# Shaping an antibody against a biotin/lipoyl attachment domain

The target is a biotin/lipoyl attachment domain-containing protein from unclassified Desulfotomaculum: MGKPVNAPMAGKILEIFVKVGDRVKKNDAIVMMETMKMNVRMFAPEDGIVKTVNVSPMENVKVNTTLITLG

The starting antibody Fv, numbered sequentially along each chain: VH: EVQLVESGGDLVKPGGSLKLSCAASGFPDDNNWMSWVRQTPDKRLEWVATITSYGSATYYPDTVKGRFTISRDNAKNTLYLQMSSLKSEDTAMYYCTRTLYDKKHRYITFGYWGQGTSVTVSS VL: NIMMTQSPSSLAVSAGEKVTMNCKSSQSLSFEFAPGHSVAWYQQKPGQSPKLLIYWTSKRASGVPDRFTGSGSGTDFTLTISSVQTEDLAVYYCHQDLMWSPRTFGGGTKLEIK

Folding the sequences together gives this model.
Amino acid sequence: MGKPVNAPMAGKILEIFVKVGDRVKKNDAIVMMETMKMNVRMFAPEDGIVKTVNVSPMENVKVNTTLITLG
Amino acid sequence: EVQLVESGGDLVKPGGSLKLSCAASGFPDDNNWMSWVRQTPDKRLEWVATITSYGSATYYPDTVKGRFTISRDNAKNTLYLQMSSLKSEDTAMYYCTRTLYDKKHRYITFGYWGQGTSVTVSS
Amino acid sequence: NIMMTQSPSSLAVSAGEKVTMNCKSSQSLSFEFAPGHSVAWYQQKPGQSPKLLIYWTSKRASGVPDRFTGSGSGTDFTLTISSVQTEDLAVYYCHQDLMWSPRTFGGGTKLEIK
């Protein structure tokens, strides 16, 4: 079971920079969101391997929506 | 070798229309965000439009919204800017730009620039 | 809108001197969930298009000499050239990418070599 990385705010997914199997490091950007006229990157909270990608481009998400899971 | 080559700049009268093109080649990534940035005669840089990798979203400042349309044809590696209702304040050098990809920060806006194409709007 | 104000508007120095130029945003570019600031610096030499020098406040773009250093946080950002070379004659622009509509540039700092 992977550790979820959740959206901290509501917004729209613009880009997903990772795919299942990718290795990421802490503070690598994983998703780009549009919220309140800002370009907001979501960052990996720790090193890991992407286990799942739980969102799609142009999807509207709410606070705590899981973006990806890390293992 | 990466290359962005703009074309289509011209002298037009106020109220006129013009379509700019930008040919992209040599980039290691297939899709990226692309933008138009213009430099006015006083040398100020002004963002004009941005389009996402597959064209699913476009963004404009209020100064051109409703008059300019950015589009792309990924099969041809070409970016376009359709301009209408042109005004004298649209006179500028228009640059095609593309994001630079950084593994940590991803898309760095305005990472690569073409040589520009000149648009003059004058009576 | 986030305004970017550059200072000085111009300066002239001798080759080998250290140069510092400033960029101030009208509101903080800090974002609670981001580990840094999306500030970039561009160099435009006479007759050329702008070229990316620095991004994410302090990261040098590929091929940029290490005499160019970016720094800053919040509202205050600097570009430093540790030992100016004659080929550094250019206008330098800062840019913020936190607010997308519109994205904004500073008015530029013109560097001349005497």
């Amino acid at each position: 079971m992977g550790k979820p990385v959740n959206a901290p705010m509501a917004g729209k997914i613009l880009e997903i920079f990772v795919k299942v199997g990718d290795r990421v490091k802490k503070n690598d950007a994983i998703v780009m969101m549009e919220t309140m006229k800002m370009n907001v990157r979501m960052f990996a909270p720790e090193d890991g391997i992407v286990k799942t990608v739980n969102v799609s481009p142009m999807e509207n998400v709410k606070v705590n929506t899981t973006l990806i899971t890390l293992g | 070798e990466v290359q962005l080559v703009e074309s289509g700049g011209d002298l037009v009268k106020p109220g006129g229309s013009l379509k700019l093109s930008c040919a992209a080649s040599g980039f290691p990534d297939d899709n990226n965000w692309m933008s138009w940035v213009r430099q006015t005669p006083d040398k100020r840089l002004e963002w004009v439009a941005t389009i996402t990798s597959y064209g699913s979203a476009t963004y404009y400042p209020d100064t051109v919204k409703g008059r300019f349309t950015i589009s792309r044809d990924n099969a041809k590696n070409t970016l376009y800017l359709q301009m209408s209702s042109l005004k004298s304040e649209d006179t500028a050098m228009y640059y095609c730009t593309r994001t630079l990809y950084d593994k940590k920060h991803r898309y760095i806006t305005f990472g690569y620039w073409g040589q520009g194409t000149s648009v003059t709007v004058s009576s | 809108n986030i305004m970017m104000t550059q200072s000085p508007s111009s300066l002239a120095v001798s080759a080998g001197e250290k140069v510092t130029m400033n960029c101030k945003s009208s509101q903080s570019l800090s974002f609670e969930f981001a580990p840094g600031h999306s500030v970039a610096w561009y160099q435009q030499k006479p007759g050329q298009s702008p070229k990316l020098l620095i991004y994410w406040t302090s990261k040098r773009a590929s091929g940029v000499p290490d005499r160019f250093t970016g720094s800053g946080s919040g509202t205050d950002f600097t570009l430093t050239i540790s030992s100016v070379q004659t080929e550094d004659l250019a206008v330098y622009y800062c840019h913020q990418d936190l607010m997308w509509s519109p994205r904004t540039f500073g008015g530029g700092t013109k560097l001349e070599i005497k």

All structures and binding outcomes here are predictions from modeling, not measurements.

## Round 1: VH R106G

VH Arg106, in CDR-H3, packs against target Phe17 and Ala29 and hydrogen-bonds to the latter's backbone. Is the antibody predicted to bind better with glycine there?

Yes, better, and this becomes the baseline. Glycine makes little contact, but VH Tyr101 now reaches Phe17, and VH Lys103 meets target Asp28 and Ala29. Removing the long side chain may let the loop settle closer.

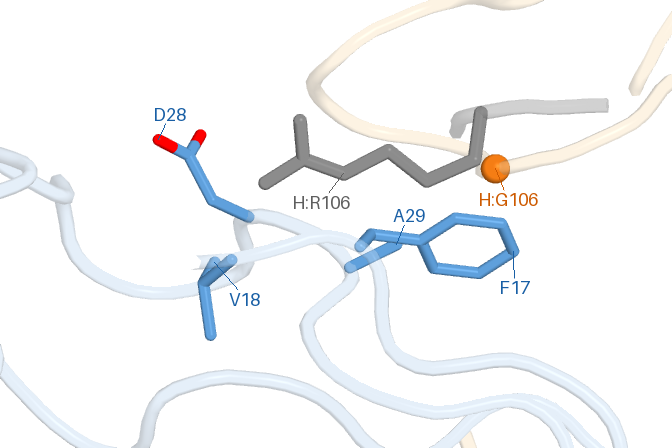
VH R106G beside target Phe17, Asp28 and Ala29, with the old side chain gray, the new one orange and target residues blue. Throughout, dashed lines are the polar contacts of just the one model drawn; only those that persist from model to model count as bonds in the text.

## Round 2: VH S56V + K103R + K104L

VH Ser56, in CDR-H2, rests on target Met58. Both CDR-H3 lysines form salt bridges with target Asp28 and backbone bonds with Ala29. Does this variant outperform the baseline in predicted binding?

No, it falls far short. VH Val56 and Arg103 keep those contacts, while Leu104 loses its hold. That makes the leucine a suspect, though the swaps are not separated.

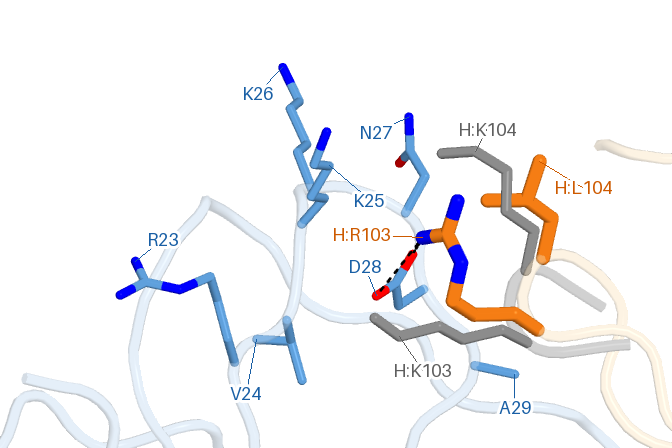
VH K103R + K104L near target Arg23, Lys26, Asp28 and Ala29.

## Round 3: VH Y107M + I108K + VL S101G

VH Tyr107 lies against target Glu15, Phe17 and Met32, and its backbone bonds to Arg41. VH Ile108 grazes Arg41, and VL Ser101 touches target Lys37. Is this variant predicted to bind more strongly?

No, it appears far weaker, with no reliable bound arrangement. Losing the broad aromatic contact could explain this, as could putting lysine near positively charged Arg41.

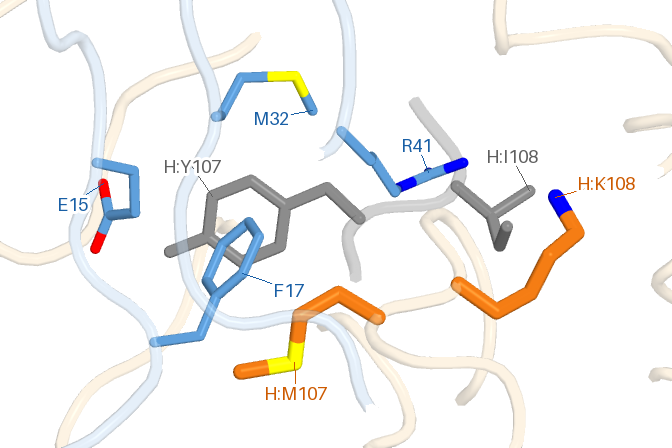
VH Y107M + I108K with target Glu15, Phe17, Met32 and Arg41.

## Round 4: VH K104R

VH Lys104 pairs with target Asp28 and bonds to the backbones of Lys26 and Ala29. Does arginine improve predicted binding?

No, it is about the same, so lysine stays. Arginine keeps these interactions and adds packing on target Asn27. Either long, positive side chain seems to suit the site.

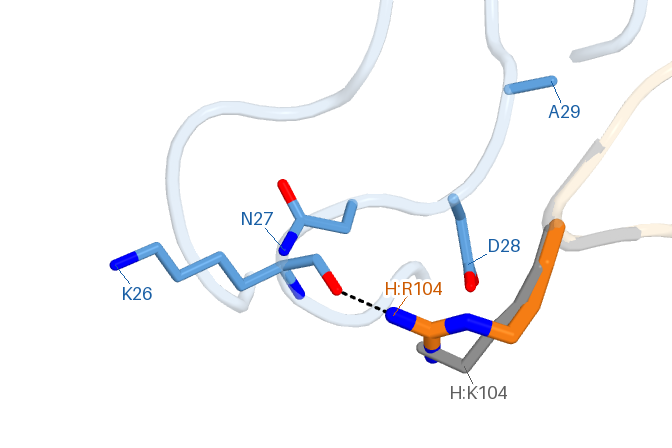
VH K104R beside target Lys26, Asn27, Asp28 and Ala29.

## Round 5: VL D97F

VL Asp97, in CDR-L3, forms a salt bridge with target Arg41. Is the phenylalanine variant expected to outperform the baseline?

No, it underperforms badly, and no dependable pose emerges. A bulky, uncharged ring probably crowds the site while depriving Arg41 of its partner.

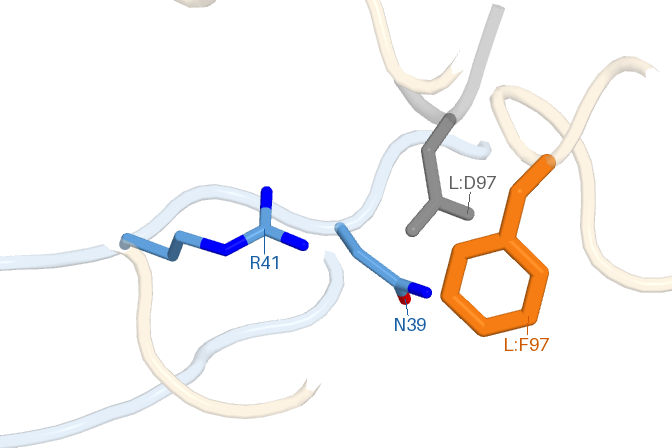
VL D97F near target Asn39 and Arg41.

## Round 6: VL F31P

VL Phe31, in CDR-L1, sits on target Met9, Met38 and Val40. Is the proline variant predicted to bind more strongly?

No, it appears comparable and is not kept. Proline only brushes Met38, but VL Phe33 shifts from target Pro8 to Met36, and VL Trp100 reaches target Leu14. This repacking may offset the missing ring.

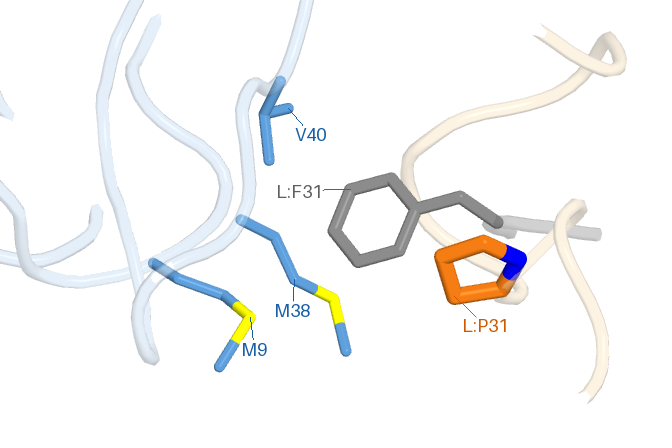
VL F31P facing target Met9, Met38 and Val40.

## Round 7: VH K104Y

VH Lys104 still holds target Asp28 and the backbones of Lys26 and Ala29. Does the antibody bind better in the model with tyrosine?

No, far worse. Like leucine earlier, tyrosine loses these bonds and hardly meets the target. Since arginine is tolerated, this position appears to need a flexible, positive side chain.

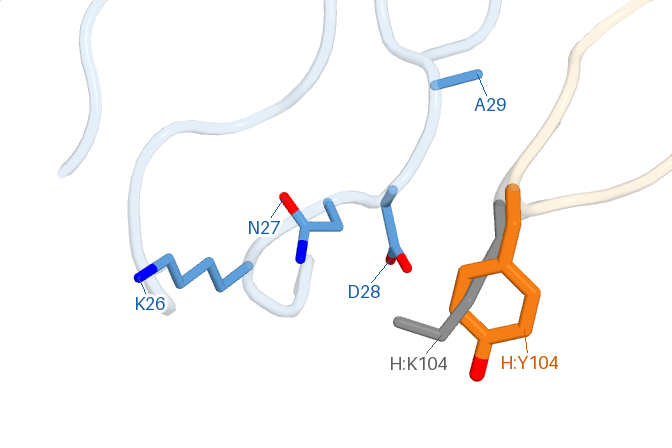
VH K104Y beside target Lys26, Asn27, Asp28 and Ala29.

## Round 8: VH H105Y

VH His105, in CDR-H3, bonds through its backbone to target Arg41. Does tyrosine beat the baseline in predicted binding?

Yes, it does, and the swap is carried forward. The bond persists, while VL Phe31 gains packing on target Met42 and VL Pro35 on Asn27. VH Lys104 loses its links to Lys26 and Asp28, so that salt bridge seems dispensable here. The contacts do not clearly explain the gain.

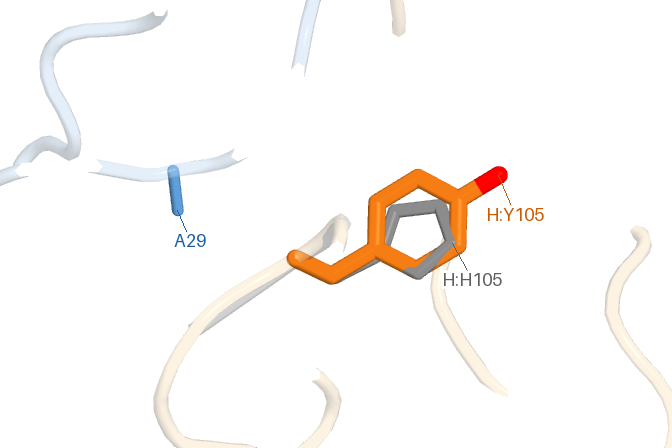
VH H105Y near target Ala29.

## Round 9: VH S53R + VL S38Y + W100L

VH Ser53 hydrogen-bonds to target Glu15, and VL Ser38 scarcely reaches Arg41. VL Trp100 packs along target Lys37, Met38 and Asn39. Is this variant predicted to bind more strongly?

Yes, it appears stronger, and all three swaps join the baseline. VH Arg53 forms a salt bridge with Glu15. VL Tyr38 covers target Val40 and Arg41, bonding to the latter's backbone. VL Leu100 keeps Met38 and Asn39 and also packs on target Leu14 and Glu34. Charge pairing and a closer fit may both help, but no swap can be credited alone.

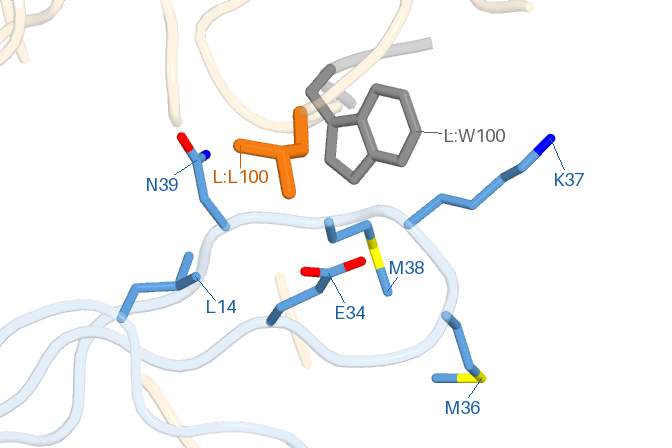
VL W100L among target Leu14, Glu34, Lys37, Met38 and Asn39.

## Round 10: VH Y107G + I108A + VL F31N

VH Tyr107 covers target Glu15, Phe17 and Met32, while VH Ile108 skims Arg41. VL Phe31 now spans target Met9, Thr35, Met36, Met38 and Val40. Do these smaller residues improve predicted binding?

No, it is far worse. Both aromatic contacts largely vanish, and VH Lys104 loses its backbone bond with Ala29. Because VL position 31 tolerates proline in round 6, suspicion leans toward the VH swaps, without proof.

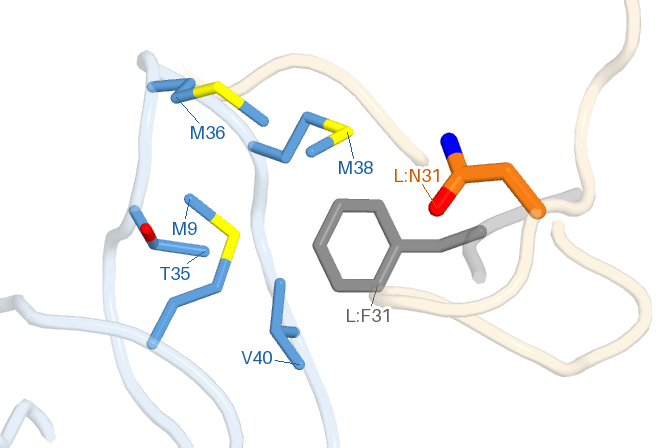
VL F31N facing target Met9, Met36, Met38 and Val40.

## Round 11: VH K104R

In the current baseline, VH Lys104 holds only a backbone bond with target Ala29. Is arginine now expected to outperform it?

No, performance is on par, and lysine remains. Arginine preserves the bond and leans on target Asn27, which again seems to add little.

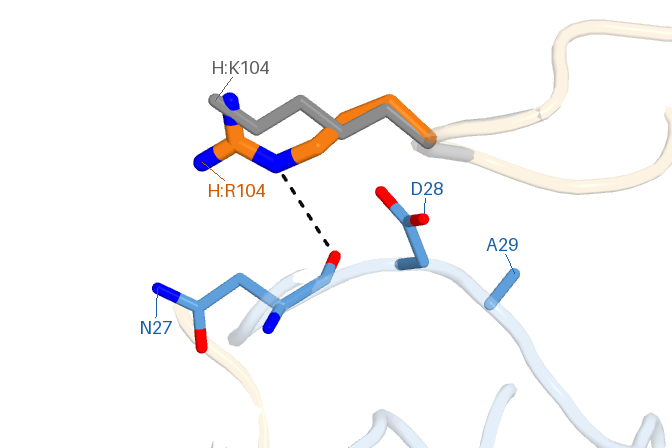
VH K104R beside target Asn27, Asp28 and Ala29.

## Round 12: VH Y59K

VH Tyr59, in CDR-H2, lightly touches target Leu14 and Glu34. Is the lysine variant predicted to bind more strongly?

No, it appears weaker, although lysine forms a salt bridge with Glu34. The bridge may not repay the cost of pulling both charges away from water.

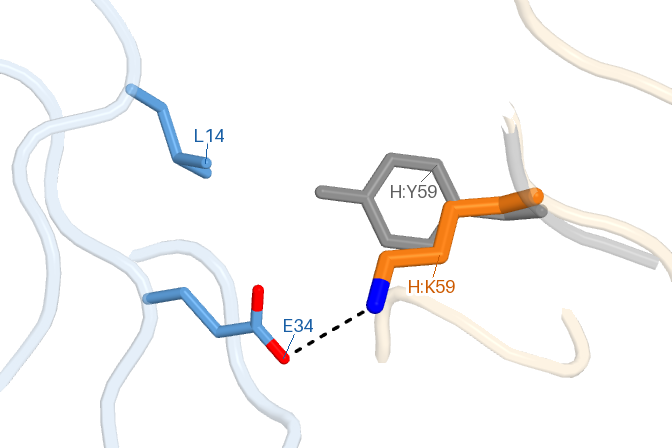
VH Y59K near target Leu14 and Glu34.

## Round 13: VH K103F

VH Lys103 pairs with target Asp28 and bonds to the backbones of Arg23 and Ala29. Does phenylalanine give better modeled binding?

No, about the same, so the baseline stands. The ring packs on Asp28 and the Ala29 bond survives, suggesting that the backbone matters more here than the charge.

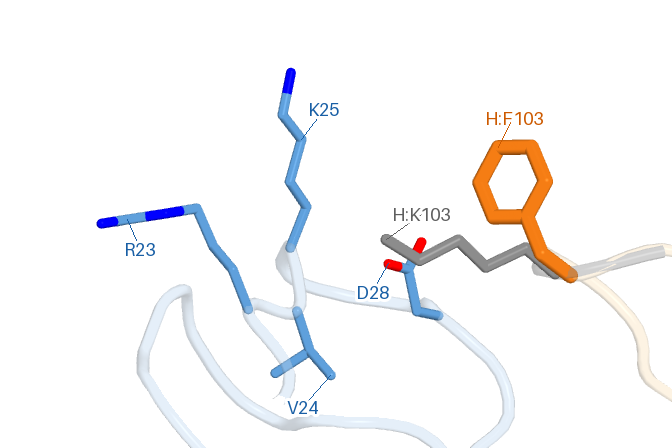
VH K103F near target Arg23, Lys25 and Asp28.

## Round 14: VL L98F

VL Leu98, in CDR-L3, packs on target Met38, and its backbone bonds to both the backbone and side chain of Asn39. Does phenylalanine surpass the baseline in predicted binding?

No, it underperforms. The packing and backbone pairing remain, but the bond to the Asn39 side chain disappears. The larger ring may nudge the loop out of line.

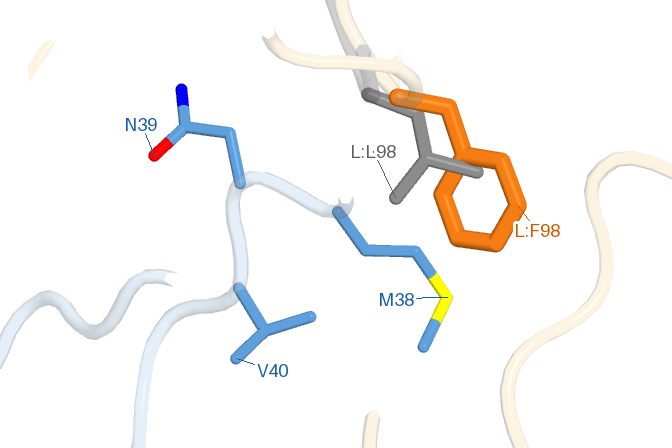
VL L98F against target Met38, Asn39 and Val40.

## Round 15: VH K103P + K104R + VL A34N

Both VH lysines share backbone bonds with target Ala29, and Lys103 also engages Arg23 and Asp28. VL Ala34 rests on target Phe43. Is this variant predicted to bind more strongly?

No, it appears comparable and is set aside. VH Pro103 retains only the Ala29 bond. VH Arg104 adds a bond to the backbone of target Asn27, and VL Asn34 to that of Arg41. Gains and losses may cancel.

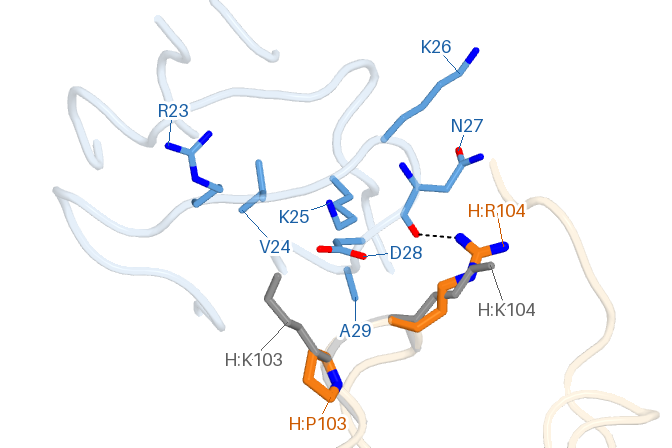
VH K103P + K104R along target Arg23, Asn27, Asp28 and Ala29.

## The best design

The round 9 design carries VH S53R + H105Y + R106G and VL S38Y + W100L. It is predicted to bind far better than the start, with a confidently modeled interface.

Its sequence: VH: EVQLVESGGDLVKPGGSLKLSCAASGFPDDNNWMSWVRQTPDKRLEWVATITRYGSATYYPDTVKGRFTISRDNAKNTLYLQMSSLKSEDTAMYYCTRTLYDKKYGYITFGYWGQGTSVTVSS VL: NIMMTQSPSSLAVSAGEKVTMNCKSSQSLSFEFAPGHYVAWYQQKPGQSPKLLIYWTSKRASGVPDRFTGSGSGTDFTLTISSVQTEDLAVYYCHQDLMLSPRTFGGGTKLEIK

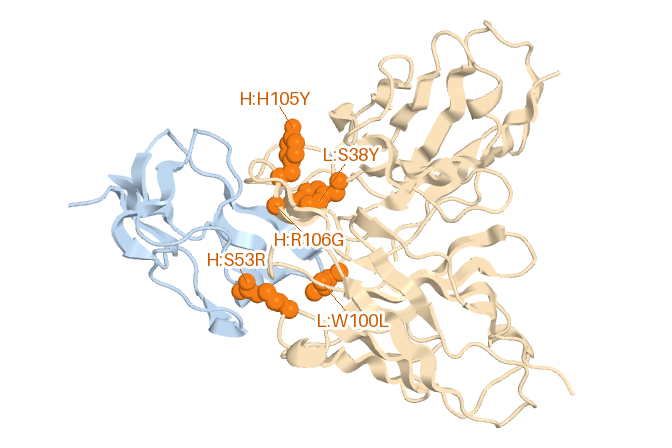
The final complex, with the target pale blue, the antibody pale orange and side chains that differ from the start as orange spheres.

## What does this target want from a binder?

The predictions favor backbone hydrogen bonds surrounded by well-fitted packing. VH positions 103 and 104 bond with target Ala29, while VL Leu98 and Leu100 pair with target Asn39 and Lys37. Aromatic VH Trp33 and Tyr107 cover the surface around target Glu15 and Met32, and VL Phe31 and Phe33 lie on the patch around target Met9.

Favored side chains are lysine or arginine at VH 104, tyrosine at VH 105, glycine at VH 106 and aspartate at VL 97. Arginine at VH 53, tyrosine at VL 38 and leucine at VL 100 are supported as a set. VH 103 is permissive, and VL 31 can accept proline.

The models argue against phenylalanine at VL 97 or 98, tyrosine and probably leucine at VH 104, and lysine at VH 59 despite its salt bridge. Replacing VH Tyr107 and Ile108 also looks risky, though neither is tested alone.